# Side-chain chemistry at a nanobody interface with a UPF0033 protein

The UPF0033 domain-containing protein of *Acetobacter orientalis* poses a mixed chemical problem. The site considered here combines strands, where aliphatic side chains lie among threonines, glutamines and glycines, with a long N-terminal loop. A binder must cover the nonpolar surface while satisfying the polar groups it buries.

Target sequence: MMHDTPLLPDSTVPGIKVLDLIHEKCPMTFVRARLALDSLPSGGTLAVRLQGAEPLKNVKRSVLALGHLVLGEQPERDTIVILTVQKK

Starting nanobody (VHH): QLQLQESGPGLVKPSETLSLTCTVSGGSISVKYLYWGWIRQPPGKGLEWIGHINAKGITHYEPSLENRVTISVDTSKNQFSLKLSSVTAADTAVYYCARLNLPDLRYHRGQGTLVTVSS

Structure prediction before any mutation:
Amino acid sequence: MMHDTPLLPDSTVPGIKVLDLIHEKCPMTFVRARLALDSLPSGGTLAVRLQGAEPLKNVKRSVLALGHLVLGEQPERDTIVILTVQKK
Amino acid sequence: QLQLQESGPGLVKPSETLSLTCTVSGGSISVKYLYWGWIRQPPGKGLEWIGHINAKGITHYEPSLENRVTISVDTSKNQFSLKLSSVTAADTAVYYCARLNLPDLRYHRGQGTLVTVSS
Repeated sequence: MMHDTPLLPDSTVPGIKVLDLIHEKCPMTFVRARLALDSLPSGGTLAVRLQGAEPLKNVKRSVLALGHLVLGEQPERDTIVILTVQKK
Repeated sequence: QLQLQESGPGLVKPSETLSLTCTVSGGSISVKYLYWGWIRQPPGKGLEWIGHINAKGITHYEPSLENRVTISVDTSKNQFSLKLSSVTAADTAVYYCARLNLPDLRYHRGQGTLVTVSS
């Protein structure tokens, strides 16, 4: 019986990538988010954990400028936000 | 609070189409950043991810199943569905519907329903 156990490693869920950037600083936050988006097919989803308002603002602005769609911003706790992006 | 309930026939004949529906309560299927998926576990084997859909109708399927699988959403009934065509005995499994919890790729799943492919 399987409860709340993750499926296989994150690379086994088609079209979805997850990136934890709470320990990264600009510009590396954007660089890593951009590389992850580039690796996704059109319509794919990137979920990024970001620490603080500045990384959130910078990454969000950058992905919008590249033409991607922001599906949501969900506070987790403190200043951590999950930004969900759909690749154009 | 959030509840997911699978429904559909428990017995399907070879070459026919397996059809399941997941009814969602305690949450809305229309939320754009959530993904709703189907997972299965064949007897004695590990979990296999079948595919998923979001409220905008964007789907991604396991490549080995892509040609046989269709996942659909019906927002008016707060339901999503699975159709798997041309089934064989290899498709016998417990099928679960689930909501993906990003970013950790965990899921909140239903109780599961056994589907047996047999003559």

Each design is compared with the reference, the best design up to that point, and numbering is sequential along each chain. All structures and effects on binding are a prediction model's presumably reasonable estimates, not measurements.

## Y33N

Tyr33 in CDR1 hydrogen-bonds to target Gln74 and rests against it and target Thr84. Replacing it with asparagine is predicted to hurt binding severely. The model finds no reliable pose, perhaps because a short amide cannot reproduce the ring's reach and surface.

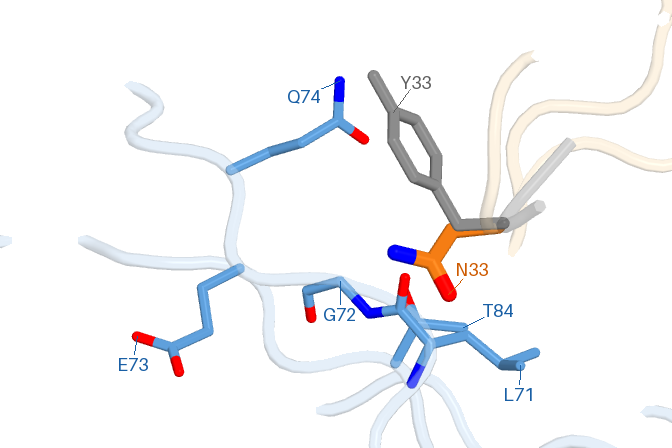
Y33N overlaid on the reference pose near target Gln74 and Thr84, with the old side chain gray, the new one orange and target residues blue. Here and below, any dashes link polar atoms that lie close in one sampled model; a bond that most other predictions lack is treated as absent in the text.

## Y35W

Tyr35, also in CDR1, lies against target Ile16 and Thr45 and hydrogen-bonds to target Thr45 and Gln86. Modelling places Y35W far below the reference. No convincing complex emerges; the indole lacks the hydroxyl and may be too wide for this space.

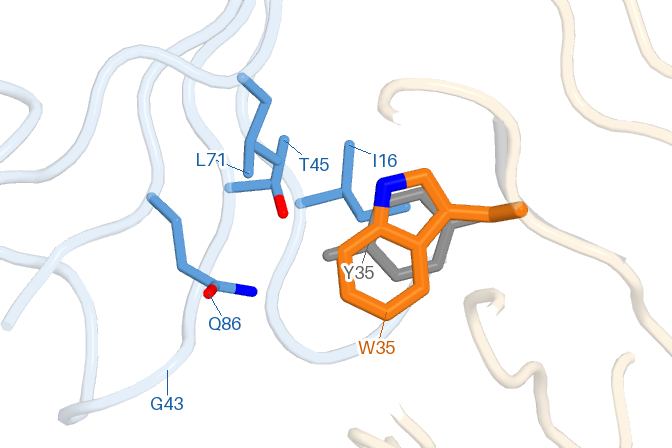
Y35W overlaid on the reference pose near target Ile16, Thr45 and Gln86.

## H52F

In CDR2, His52 hydrogen-bonds to the backbone of target Pro14 and touches target Ile16. If the binder takes on H52F, its engagement is expected to be impaired. The pose is uncertain, but phenylalanine cannot make that hydrogen bond, which plausibly explains the loss.

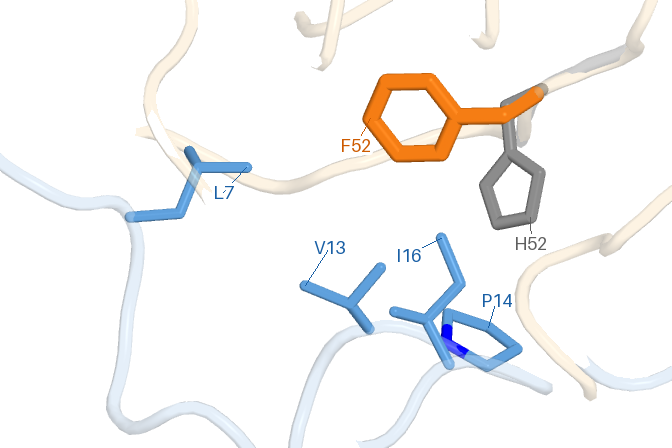
H52F overlaid on the reference pose near target Pro14 and Ile16.

## P103L

Pro103 in CDR3 sits against target Arg49 and Ile82. Leucine here is predicted to help binding greatly. It meets target Gly72 instead, while binder Trp49 loses contact with target Pro14, and binder Tyr107 with target Leu7. Leucine may cover the surface that glycine leaves open, and removing proline may let the loop settle differently. P103L is carried forward.

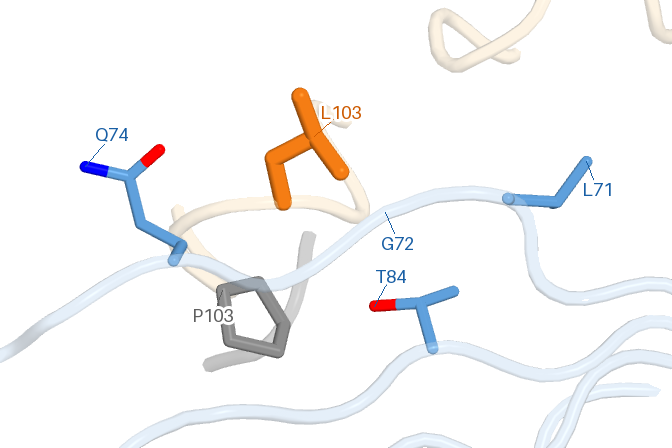
P103L near target Leu71 and Gly72, with the old binder overlaid on the new pose.

## L103W

This edit enlarges Leu103, the CDR3 residue covering target Gly72. The prediction puts L103W below the reference. Tryptophan gains a hydrogen bond to the backbone of target Leu71 but gives up the glycine contact, suggesting that aliphatic fit is worth more here than an added bond.

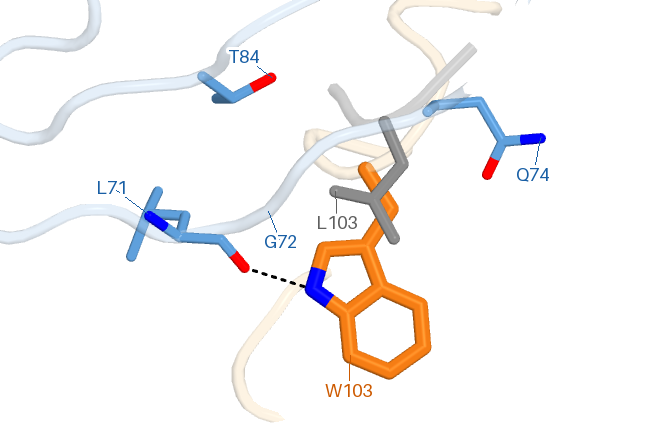
L103W beside target Leu71 and Gly72.

## D104S/Y107P

In CDR3, Asp104 only grazes target Gln74 and Ile82, whereas Tyr107 leans on target Thr5 and pairs with it backbone to backbone. With D104S/Y107P, engagement is expected to be badly impaired. The binder cannot be placed with confidence. Proline lacks an amide hydrogen and could disrupt the pairing, although this design does not separate the two edits.

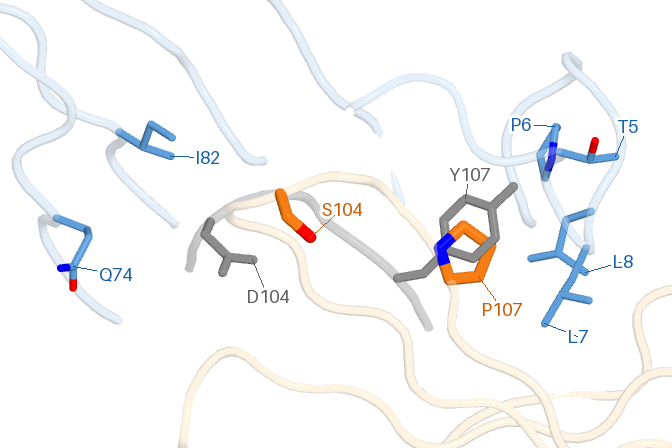
D104S/Y107P with target Thr5, Pro6, Gln74 and Ile82.

## H108N

His108, at the end of CDR3, touches target Met2. Asparagine leaves predicted binding essentially unchanged. It retains that contact and hydrogen-bonds to the backbone of target His3, while binder Leu4 also reaches Met2. These additions bring no evident benefit, and the edit is not kept.

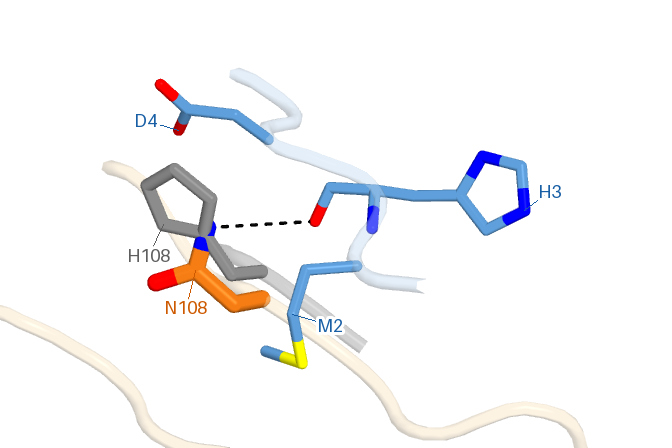
H108N beside target Met2, His3 and Asp4.

## R106N

Arg106 in CDR3 runs along target Asp4, Thr5 and Pro6. Computation ranks R106N far below the reference. No dependable pose results, so the cause is unclear; asparagine may be too short or may favor a different loop conformation.

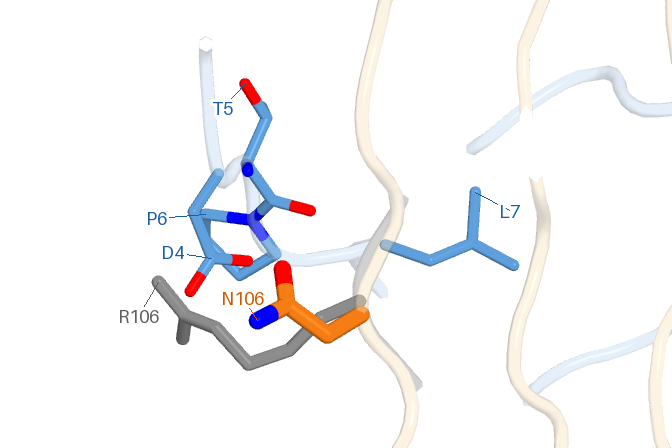
R106N overlaid on the reference pose along target Asp4 to Leu7.

## H52W

This design returns to CDR2 His52, the partner of target Pro14 and Ile16. If tryptophan takes its place, engagement is predicted to weaken. The indole contacts target Val13 instead, and binder His60 gains a hydrogen bond to the backbone of target Gly43. Together with H52F, this suggests that an aromatic ring alone cannot replace histidine's bond to the Pro14 backbone.

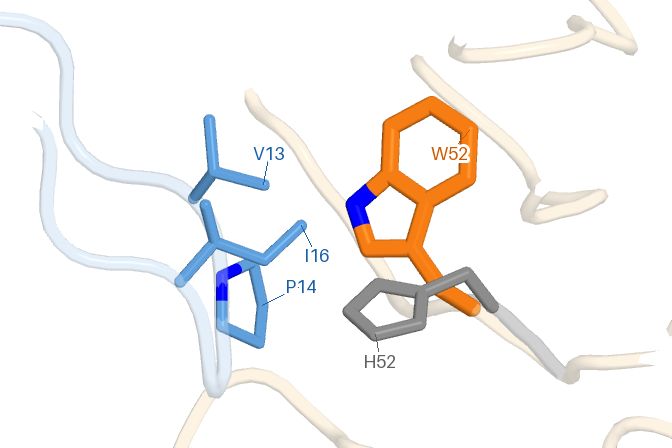
H52W near target Val13, Pro14 and Ile16.

## L100F

Leu100 in CDR3 nestles against target Leu7. Phenylalanine is predicted to hurt binding substantially. The ring only brushes target Leu7 and Val13, and a new contact between binder His108 and target His3 does not compensate. Shape appears to matter here beyond hydrophobicity.

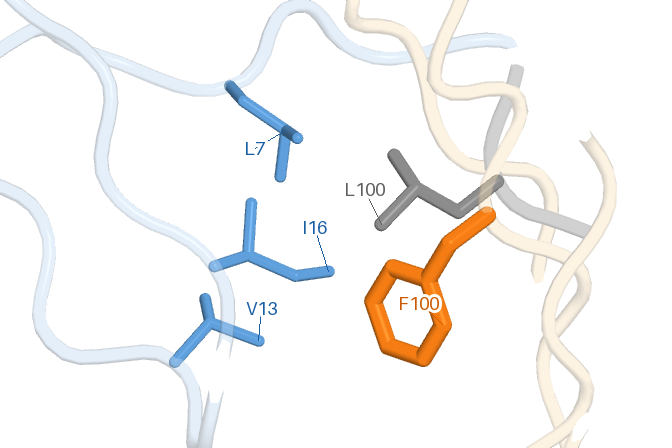
L100F near target Leu7, Val13 and Ile16.

## H108Y

Here CDR3 His108, which contacts target Met2, becomes tyrosine. Modelling places H108Y about level with the reference. The ring rests on target His3 instead. As with asparagine, the target's N-terminus seems accommodating, and histidine stays.

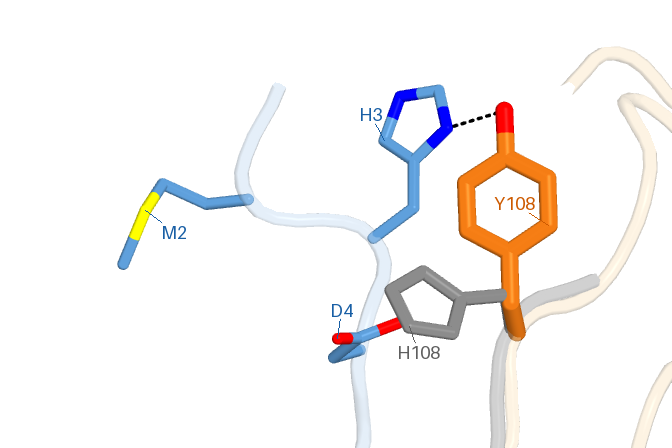
H108Y beside target Met2, His3 and Asp4.

## Y107E

CDR3 Tyr107 meets target Thr5 through both packing and a backbone hydrogen bond. If the binder takes on Y107E, engagement is expected to be preserved. The backbone bond survives without the packing; binder Trp49 regains target Pro14, and binder His108 loses target Met2. Position 107 probably contributes mainly through its backbone. The reference is unchanged.

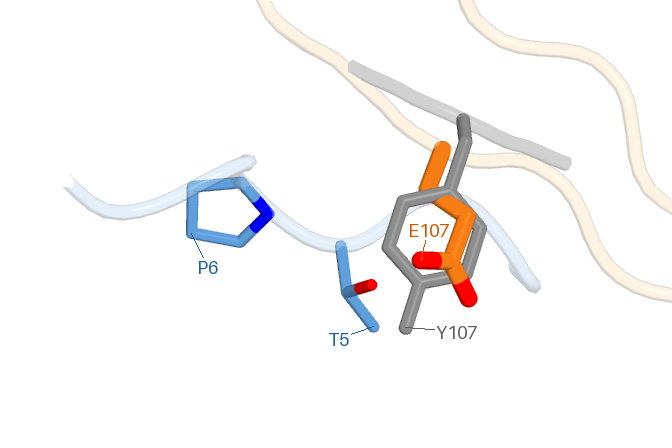
Y107E next to target Thr5 and Pro6.

## K32Y/D104T

Lys32 in CDR1 scarcely reaches target Leu71, and Asp104 in CDR3 only skims target Gln74 and Ile82. Together, K32Y/D104T is predicted to help binding greatly.

Tyr32 lies on target Leu71 and hydrogen-bonds to its backbone, while Thr104 settles against target Gln74. Binder Leu103 also gains Leu71, though binder Leu105 leaves target Val18. Turning marginal contacts into close ones probably explains the gain, but neither edit can be credited alone. Both are carried forward.

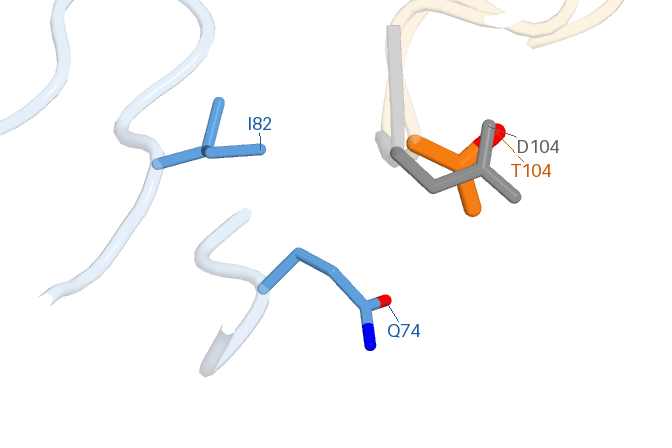
D104T beside target Gln74 and Ile82.

## L103Q/L105F

In CDR3, Leu103 now covers target Leu71 and Gly72, while Leu105 contacts target Ala47 and Ile82 and pairs with the backbone of target Leu7. The model ranks L103Q/L105F far below the reference.

Gln103 trades its packing for a hydrogen bond to the backbone of target Leu71, much as tryptophan does. Phe105 keeps the backbone pairing and spreads over target Leu7, Ile16, Val18 and Ala47, but binder Leu100 loses Leu7. Lost nonpolar cover at 103, crowding at 105, or both could be responsible.

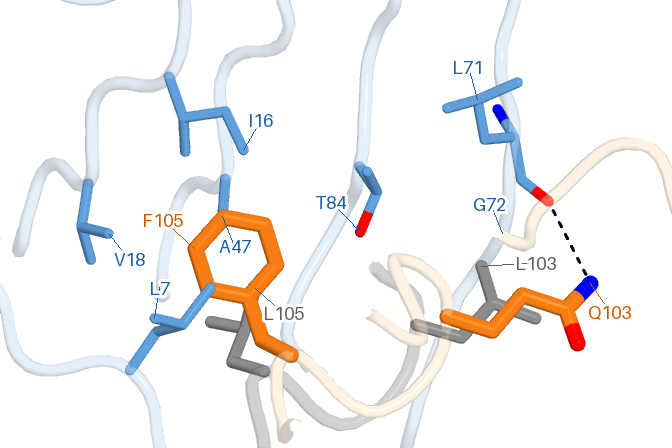
L103Q/L105F among target Leu7, Ile16, Val18, Ala47, Leu71 and Gly72.

## L102V

Leu102 in CDR3 touches target Thr45 and hydrogen-bonds through its backbone to target Thr84. With L102V, engagement is expected to be strongly enhanced. Valine keeps both interactions and also packs against Thr84. Binder Tyr35 regains its contact with target Ile16 and its bond to Thr45, and binder Leu4 reaches target Met2. The shorter side chain may let the surfaces fit more closely. L102V is carried forward.

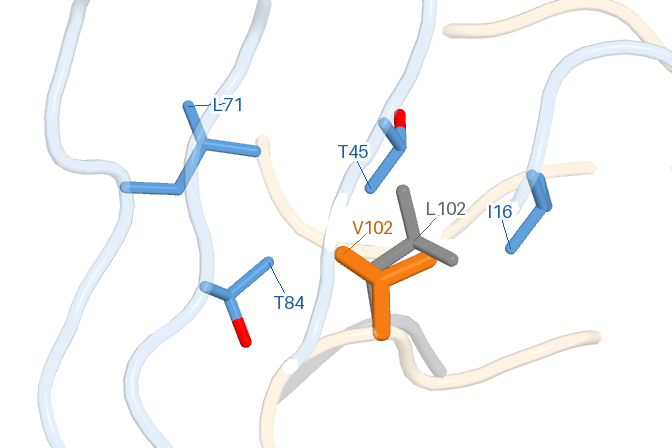
L102V near target Thr45 and Thr84.

## R106Q

CDR3 Arg106 now lies against target Asp4 and Pro6, forming a salt bridge with Asp4 and a hydrogen bond to its backbone. Glutamine makes little difference to predicted binding. It barely meets the target loop, while binder Leu2 and Leu4 lose target Met2 and binder His108 loses target Asp4. The contacts do not explain this tolerance, but lost charge alone seems unlikely to account for R106N, albeit on an earlier reference. Arginine is retained.

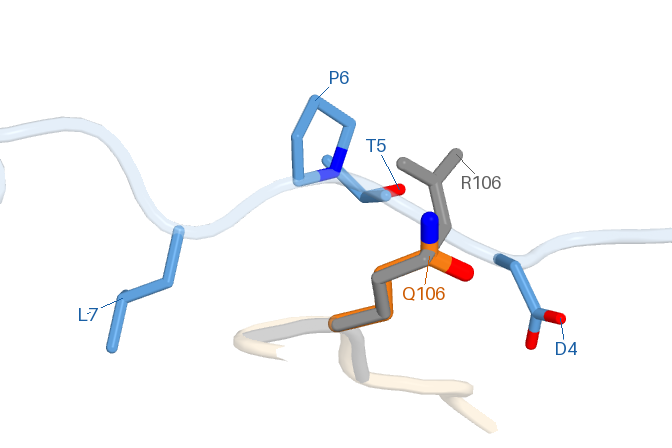
R106Q along target Asp4, Thr5, Pro6 and Leu7.

## What the target asks of a binder

The best design carries K32Y/L102V/P103L/D104T. It ranks far above the start, and its interface is confidently predicted.

Final sequence: QLQLQESGPGLVKPSETLSLTCTVSGGSISVYYLYWGWIRQPPGKGLEWIGHINAKGITHYEPSLENRVTISVDTSKNQFSLKLSSVTAADTAVYYCARLNVLTLRYHRGQGTLVTVSS

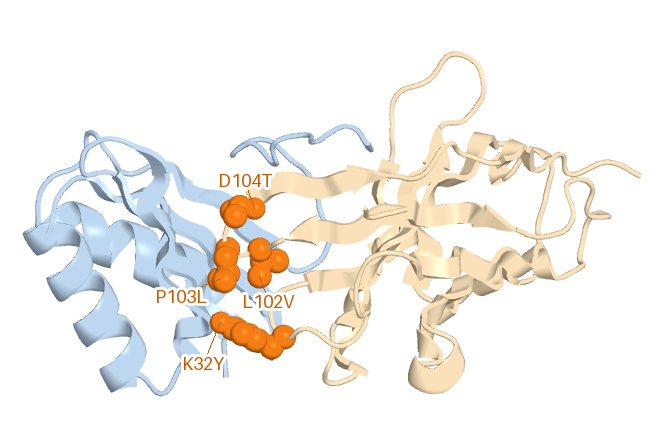
The final complex, with the target pale blue, the binder pale orange and side chains that differ from the start as orange spheres.

The predictions favor compact aliphatic side chains in CDR3: Leu100 against target Leu7, Val102 against target Thr45 and Thr84, and Leu103 over target Leu71 and Gly72. Binder Tyr32 and Thr104 are favored as a pair, meeting target Leu71 and Gln74. Binder Leu105 and Tyr107 hold the target's N-terminal loop through backbone hydrogen bonds.

They also favor keeping the binder's polar aromatics Tyr33, Tyr35 and His52, although Tyr33 is not among the main final contacts. There is more freedom at binder position 106 (arginine or glutamine), 107 (tyrosine or glutamate) and 108 (histidine, asparagine or tyrosine).

The models argue against larger rings at binder positions 35, 52, 100 and 103, asparagine at 33 or 106, and the combinations D104S/Y107P and L103Q/L105F. On this surface, close fit and preserved backbone hydrogen bonds appear to count for more than added bulk.